Target, UPF0235 protein J4207_02710 from the DPANN group: MNLPIKNNILEVKVVPNASKTENVSIENNIVKVRIAAPPDKNKANVELLKFLKKEFGLKFKIKSGATSREKVLELVSE

Starting design, a minibinder of 91 residues: SEEEAEREIQRLARIIERLIERGELNERAFRRELRRFARRLKYRLGLSNKEVLDAAAEFMNRYGDLILPHFPSEDELQNAFAEVIVEVLDE

Backbone model:
């Protein structure tokens, strides 16, 4: 699966879900990532970045939306 | 143990408070001290990646409001936190 990165930017929507982890879909160039029940936004951000590196081999940082389910990520030179 | 992690959380809090008093807290200093904290938990105390993340998140839950005024935004604080912790857990 190829991530819809444009100008080093990836738009992501995090969907918290206690029963499932590591589920990815793409709709209208937005990547939906399902992360198992992170009740803490600090933990959710860590899990998101780790998942993207593990699944796609790409290192991102959060450009905006670190406190929101809708996030804009920037590709770090990898 | 939880007691050791608690002591490290309080140690980091004291370090951050001293940086604030000296006018030296900024993103670079925060990243440096958080990295040292996470590495002490992981390597000195032998905590699992989950335990390191739990302790770091607890620190932010308790002291994030104290730190926030020294960052341009909460997004930048949360990003700095996430990048440092991911870096250490990835080691």
């Amino acid at each position: 699966m190829n991530l819809p990165i444009k100008n080093n930017i990836l738009e992501v929507k995090v969907v918290p879900n206690a029963s499932k982890t590591e589920n990815v879909s793409i709709e209208n160039n937005i990547v939906k990532v399902r992360i198992a029940a992170p009740p803490d936004k600090n933990k959710a951000n860590v899990e998101l970045l780790k998942f993207l590196k593990k699944e796609f081999g790409l290192k991102f940082k959060i450009k905006s939306g670190a406190t929101s389910r809708e996030k804009v990520l920037e590709l770090v030179s990898e | 143990s939880e007691e050791e992690a608690e002591r490290e959380i309080q140690r980091l809090a004291r370090i951050i408070e001293r940086l604030i008093e000296r006018g030296e807290l900024n993103e670079r200093a925060f990243r440096r001290e958080l990295r040292r904290f996470a590495r002490r938990l992981k390597y000195r105390l032998g905590l699992s990646n989950k335990e390191v993340l739990d302790a770091a998140a607890e620190f932010m839950n308790r002291y994030g409001d104290l730190i926030l005024p020294h960052f341009p935004s909460e997004d930048e604080l949360q990003n700095a936190f996430a990048e440092v912790i991911v870096e250490v857990l990835d080691e």

The site on the target comprises a lysine-rich helical face from K41 to K53, a strand from F60 to S64, and loop residues including D40, G65, A66 and T67. Helix 3 of the starting binder lies against target D40, N42, K43 and V46, while helix 4 meets the helical face, the strand and the loop after it. All structures and binding effects described here come from computation, and none is measured.

## Variant 1: position 64

Changing G to E at position 64 places the variant above the starting design in predicted binding. The glycine, in binder helix 3, has no steady contact with the target, whereas the glutamate forms a salt bridge with target K41. Both charge pairing and the replacement of a poor helix former could contribute. Binder D75 also shifts, meeting target S64 while losing its packing on G65 and its hydrogen bonds to T67. The change is carried forward.

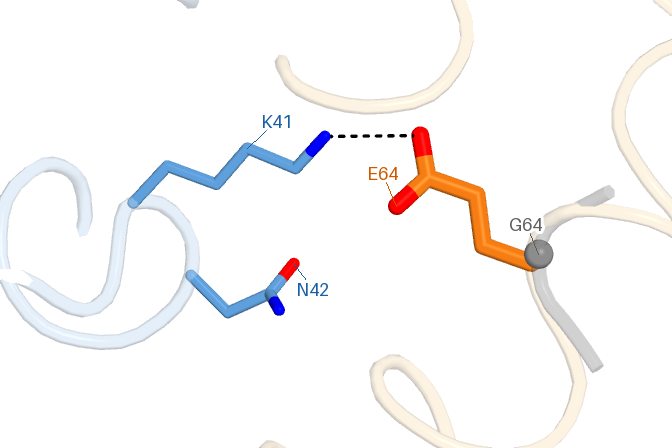
G to E at position 64 with target K41 and N42; close-ups show the old side chain in gray, the new one in orange and target residues in blue. These views use one predicted model apiece and draw its polar contacts as dashes; the text goes by what most predictions agree on, which may be fewer bonds.

## Variant 2: positions 55, 65 and 78

After A to V at position 55, D to S at position 65 and Q to L at position 78, modelled binding moves sharply upward. Neither helix 3 position, 55 or 65, has a steady target contact before or after. In helix 4, L78 lies against target K41 and A66 as the glutamine did, but cannot keep its hydrogen bond to target N42; binder N61 also loses a hydrogen bond to N42. Leucine may better suit the alanine methyl and the lysine's aliphatic stem, although the gain cannot be assigned to any one change. All three are kept.

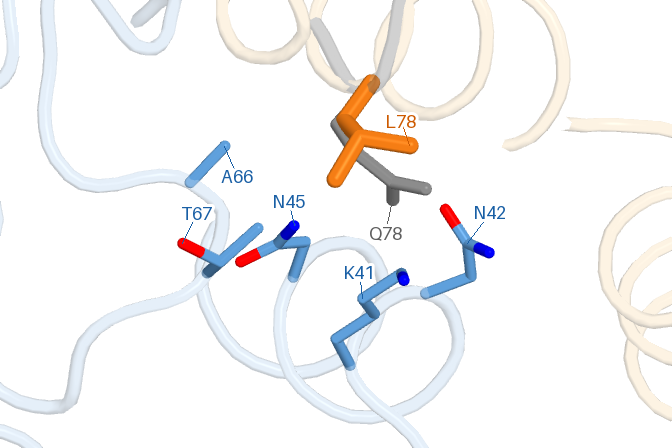
Q to L at position 78 with target K41, N42, N45, A66 and T67.

## Variant 3: positions 75, 81 and 85

For the variant with D to E at position 75, F to H at position 81 and I to F at position 85, predicted binding weakens greatly. The longer E75 still touches target S64 but gives up the aspartate's contact with A66 and its hydrogen bonds to the G65 and A66 backbone. H81 retains target N42 but loses V46, which F85 continues to touch. Contacts with target K43, K61 and T67 disappear elsewhere. The lost backbone bonds are a plausible cause, though not an isolated one, and the changes are discarded.

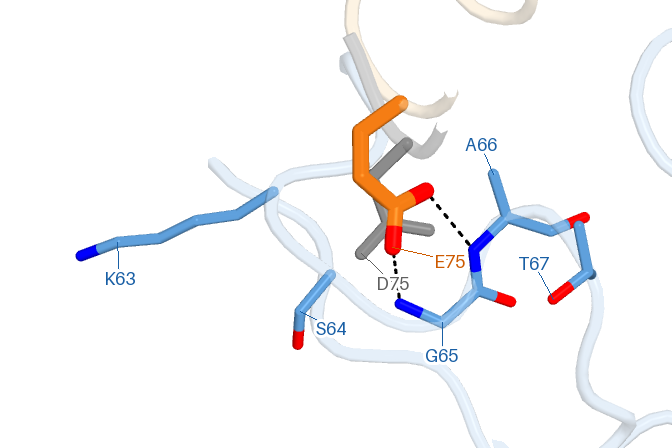
D to E at position 75 with the target segment K63 to T67.

## Variant 4: position 82

Evaluation of A to V at position 82 puts predicted binding far below the best design so far. The alanine, in helix 4, only grazes target N45, V46 and L49, and valine presses against each. Binder D75 trades target S64 for T67, V86 trades K50 for L49, and N79 leaves K61. These shifts suggest that the branched side chain displaces the helix instead of filling an empty space. Alanine stays.

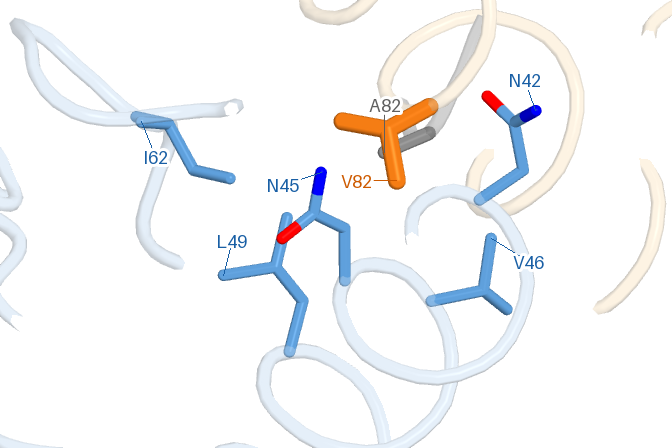
A to V at position 82 with target N42, N45, V46, L49 and I62.

## Variant 5: position 78

According to the model, L to Y at position 78 moves binding neither up nor down. Tyrosine preserves the contacts with target K41 and A66 and extends to T67. Nearby, binder E74 loses its salt bridge with K41 and exchanges packing on T67 for a hydrogen bond, while D75 no longer rests on A66. There seems to be room for a ring, with no net benefit, so leucine is retained.

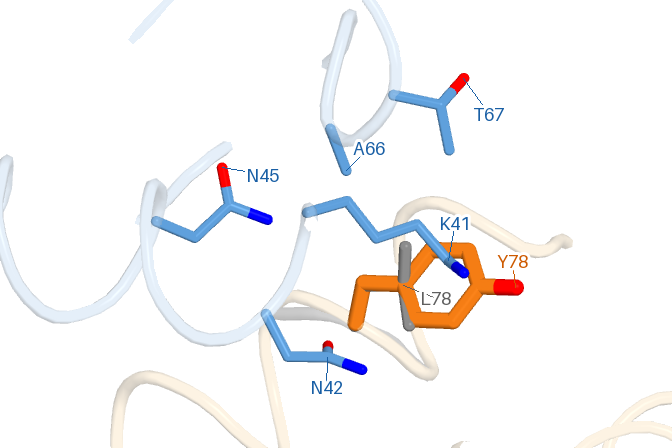
L to Y at position 78 with target K41, N42, N45, A66 and T67.

## Variant 6: position 64

With E to G at position 64, the computed strength of binding persists. The reversal removes this position's salt bridge with target K41, so the earlier advantage of glutamate does not reappear in the present design. Binder E74 and L78 also engage K41 and may make it dispensable, but the contacts do not settle the matter. E64 remains.

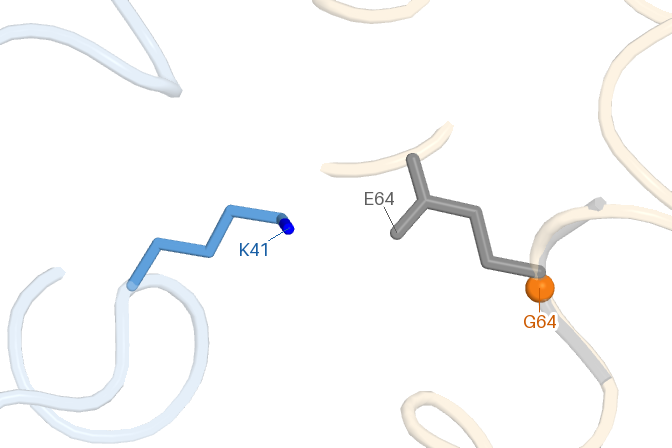
E to G at position 64 with target K41.

## Variant 7: position 82

Changing A to L at position 82 leaves the variant far below the best design so far in predicted binding. Leucine lies against target N45 and V46, but binder M60, D75 and N79 lose packing on target N42, A66 and K61, respectively. As with valine, added bulk appears to loosen both sides of the interface. Since leucine favors helices, size is a likelier explanation than helix propensity. The change is dropped.

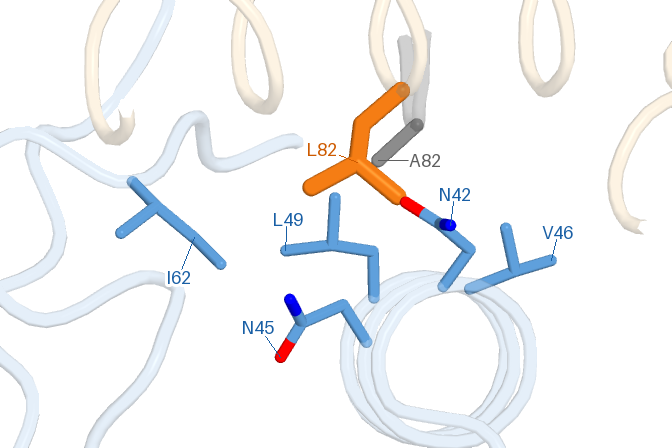
A to L at position 82 with target N42, N45, V46, L49 and I62.

## Variant 8: positions 64, 83 and 86

Following E to Q at position 64, E to F at position 83 and V to K at position 86, modelled binding falls steeply. No reliable arrangement of the complex emerges, so only the former contacts are known: E64 with target K41, E83 with K61, and V86 with V46 and K50. Removing acids and adding a lysine could be unfavorable against so basic a surface, but the individual effects are unresolved. None is kept.

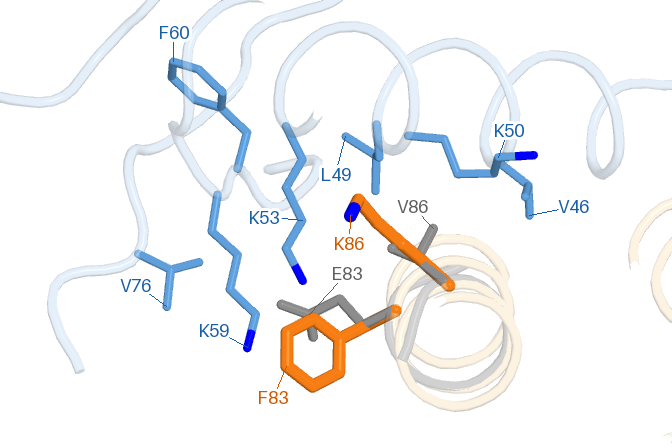
V to K at position 86 and E to F at position 83, laid onto the earlier design's pose, with target residues including V46, L49, K50, K53, K59 and F60.

## Variant 9: position 75

For D to S at position 75, predicted binding strength shrinks greatly. Aspartate sits against target S64 and A66 and hydrogen-bonds to the backbone of G65 and A66, whereas serine scarcely reaches that loop. A carboxylate is well suited to accepting bonds from backbone amides, and this isolated change suggests that a short hydroxyl side chain is no substitute. D75 is retained.

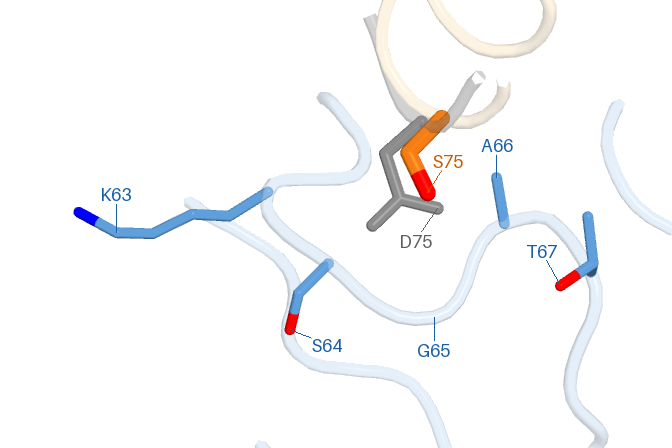
D to S at position 75 with the target segment K63 to T67.

## Variant 10: position 75

The prediction for D to R at position 75 lies below the best design so far. Arginine abandons the loop for target K63, packing against it and hydrogen-bonding to its backbone. Binder E83 moves from target K61 to a salt bridge with K59, and E74 leaves T67. The new contacts may compensate in part, since the loss is smaller than with serine, but the change is not adopted.

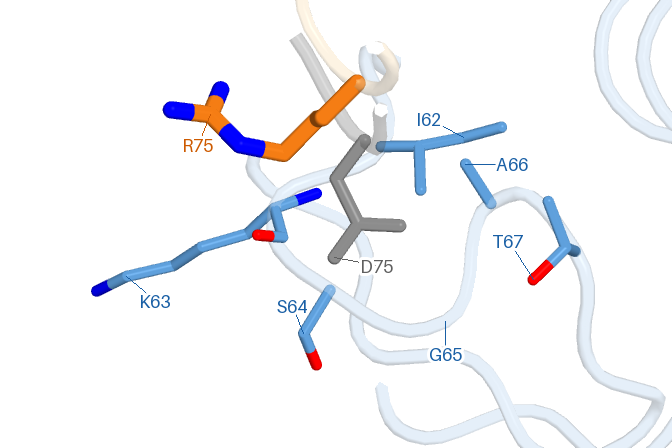
D to R at position 75 with the target segment I62 to T67.

## Variant 11: position 64

In the model, binding after E to D at position 64 holds level. The shorter acid still forms the salt bridge with target K41, whose flexible side chain can presumably adjust. This agrees with the tolerance of glycine here, and glutamate stays.

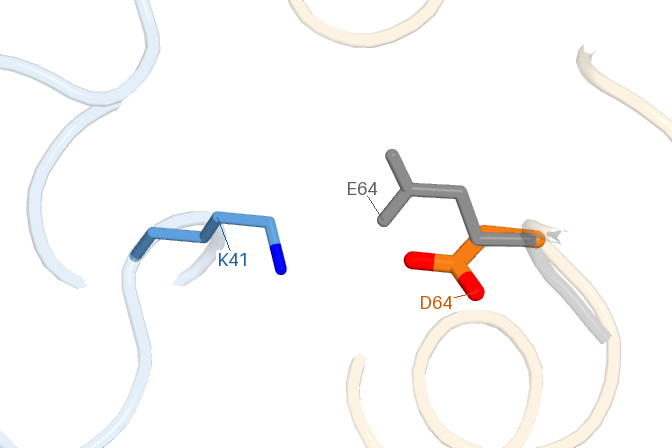
E to D at position 64 with target K41.

## Variant 12: positions 54, 74 and 82

With D to Y at position 54, E to N at position 74 and A to M at position 82, expected binding is much weaker. The model cannot place this binder with confidence. The changes remove the acids that paired with target K43 and K41, and put a long side chain where valine and leucine were poorly tolerated. Any of these could contribute, and all are set aside.

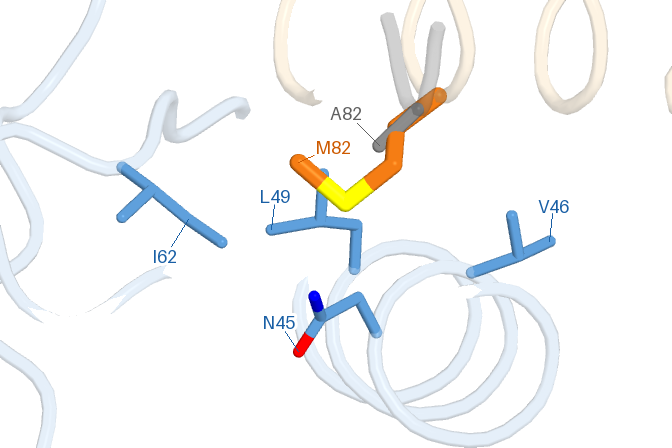
A to M at position 82 with target N45, V46, L49 and I62.

## Variant 13: positions 60, 64 and 82

Together, M to Q at position 60, E to V at position 64 and A to E at position 82 put predicted binding far beneath the best design so far. Q60 adds a hydrogen bond to target N42, while V64 loses the K41 salt bridge. E82 hydrogen-bonds to target N45 and lies against L49 and I62, a costly setting for a charge. Binder D75 slips from the G65 and A66 backbone to T67. Crowding at position 82 would fit the earlier variants, though it is not isolated here. The changes are rejected.

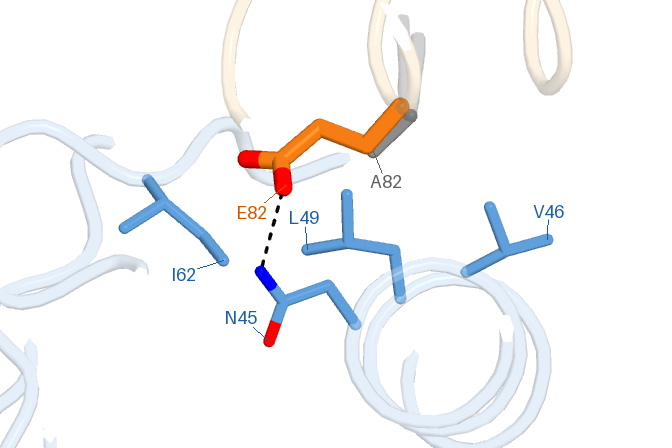
A to E at position 82 with target N45, V46, L49 and I62.

## Variant 14: positions 64, 85 and 89

After E to D at position 64, I to R at position 85 and L to Y at position 89, computed binding drops sharply, and no dependable pose is found. D64 was neutral alone, which points toward the other changes. I85 had rested on target V46, and L89 had brushed V46 and K50. A positive charge near the target's lysines, or a bulky ring, may be responsible. Nothing is carried forward.

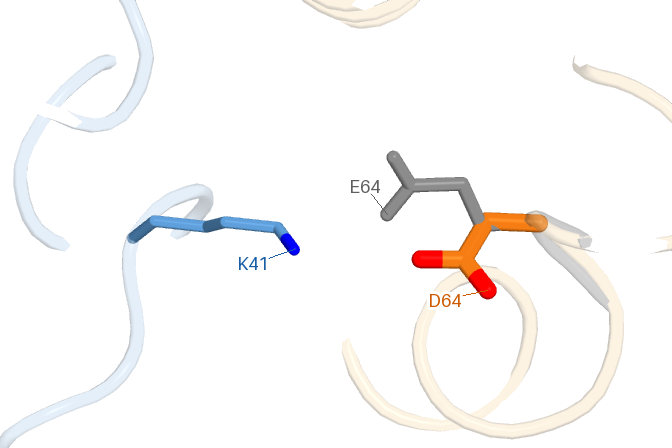
E to D at position 64, laid onto the earlier design's pose, with target K41.

## Variant 15: position 81

For F to L at position 81, predicted binding strength is essentially unchanged. Leucine keeps the contact with target N42 but no longer reaches V46. The ring therefore seems inessential, perhaps because binder L53, I85 and V86 also cover that valine. F81 stays.

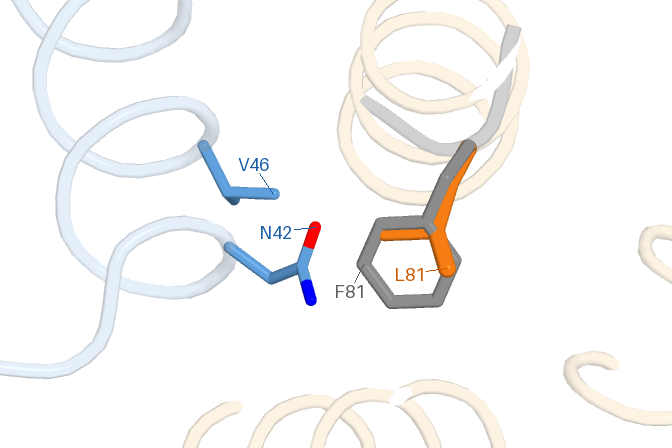
F to L at position 81 with target N42 and V46.

## Variant 16: position 85

Changing I to E at position 85 leaves predicted binding level with the best design so far. Glutamate rests on target V46 as isoleucine does, probably through its methylene groups, with its charge free to face solvent. Isoleucine is retained.

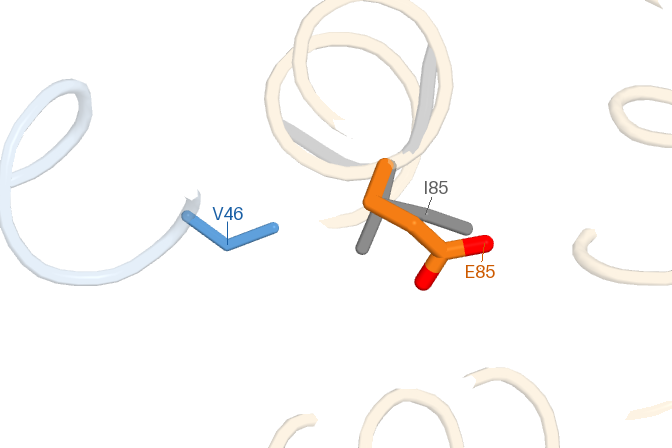
I to E at position 85 with target V46.

## Variant 17: positions 60, 75 and 85

With M to A at position 60, D to I at position 75 and I to H at position 85, modelled binding moves downward. A60 hardly reaches target N42, while H85 maintains contact with V46. I75 touches target A66, but its side chain cannot hydrogen-bond to the loop. Binder V86 gains target L49, and packing on K61 and T67 is lost. The decline fits the other replacements of D75, although the accompanying changes may share in it. None is adopted.

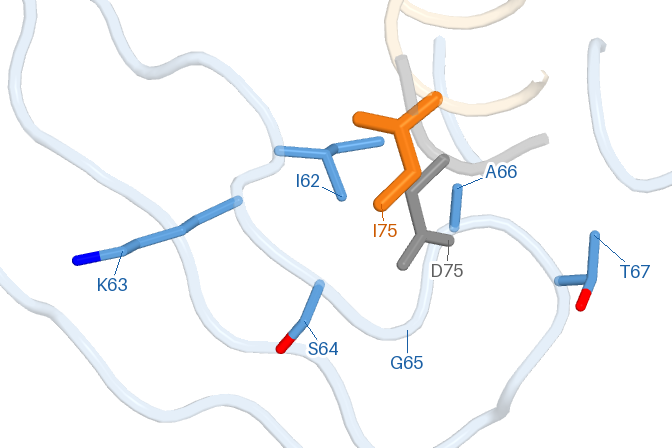
D to I at position 75 with the target segment I62 to T67.

## Variant 18: position 85

For I to M at position 85, the expected strength of binding is maintained. Methionine preserves the contact with target V46, and binder D90 loses its packing on target K53 at no evident cost. Position 85 again appears permissive, and isoleucine stays.

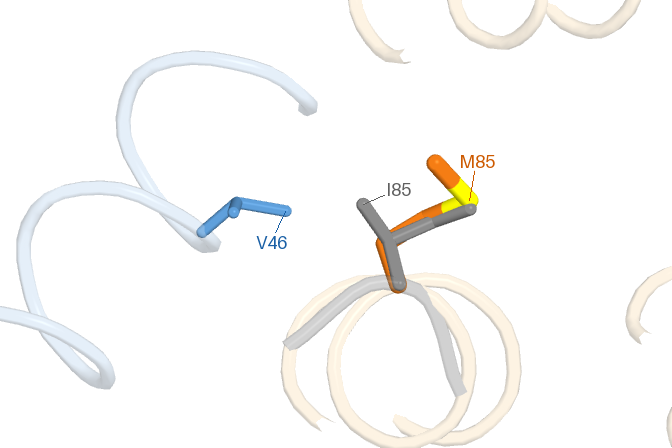
I to M at position 85 with target V46.

## What the target favors

The best design overall is variant 2, which carries E64, V55, S65 and L78. It has a confidently modelled interface and is predicted to bind far better than the starting design.

Final sequence: SEEEAEREIQRLARIIERLIERGELNERAFRRELRRFARRLKYRLGLSNKEVLDVAAEFMNRYESLILPHFPSEDELLNAFAEVIVEVLDE

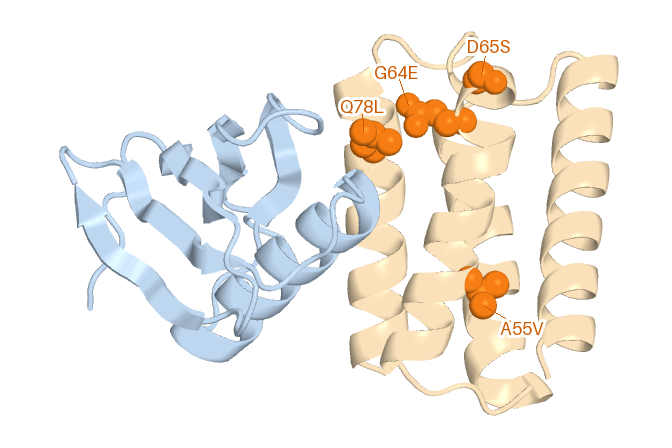
The final complex, with the target in pale blue, the binder in pale orange and side chains that differ from the start as orange spheres.

The predictions most clearly favor aspartate at binder position 75, bonded to the backbone of target G65 and A66, and alanine at position 82, where helix 4 passes close to target N45, V46 and L49. Every variant that replaces either fares worse, even when new contacts form. At position 78, leucine and tyrosine serve comparably against target K41 and A66.

Binder L53, F81, I85 and V86 cover target V46, with latitude for leucine at position 81 and methionine or glutamate at position 85. Binder D54, E64, E74 and D90 pair with target lysines, although only E64 is tested alone and it is dispensable in the final design. The predictions thus favor a close-fitting helix edged with acids, and disfavor added bulk at position 82, loss of the loop-binding aspartate and, more tentatively, new positive charge facing the target's lysines.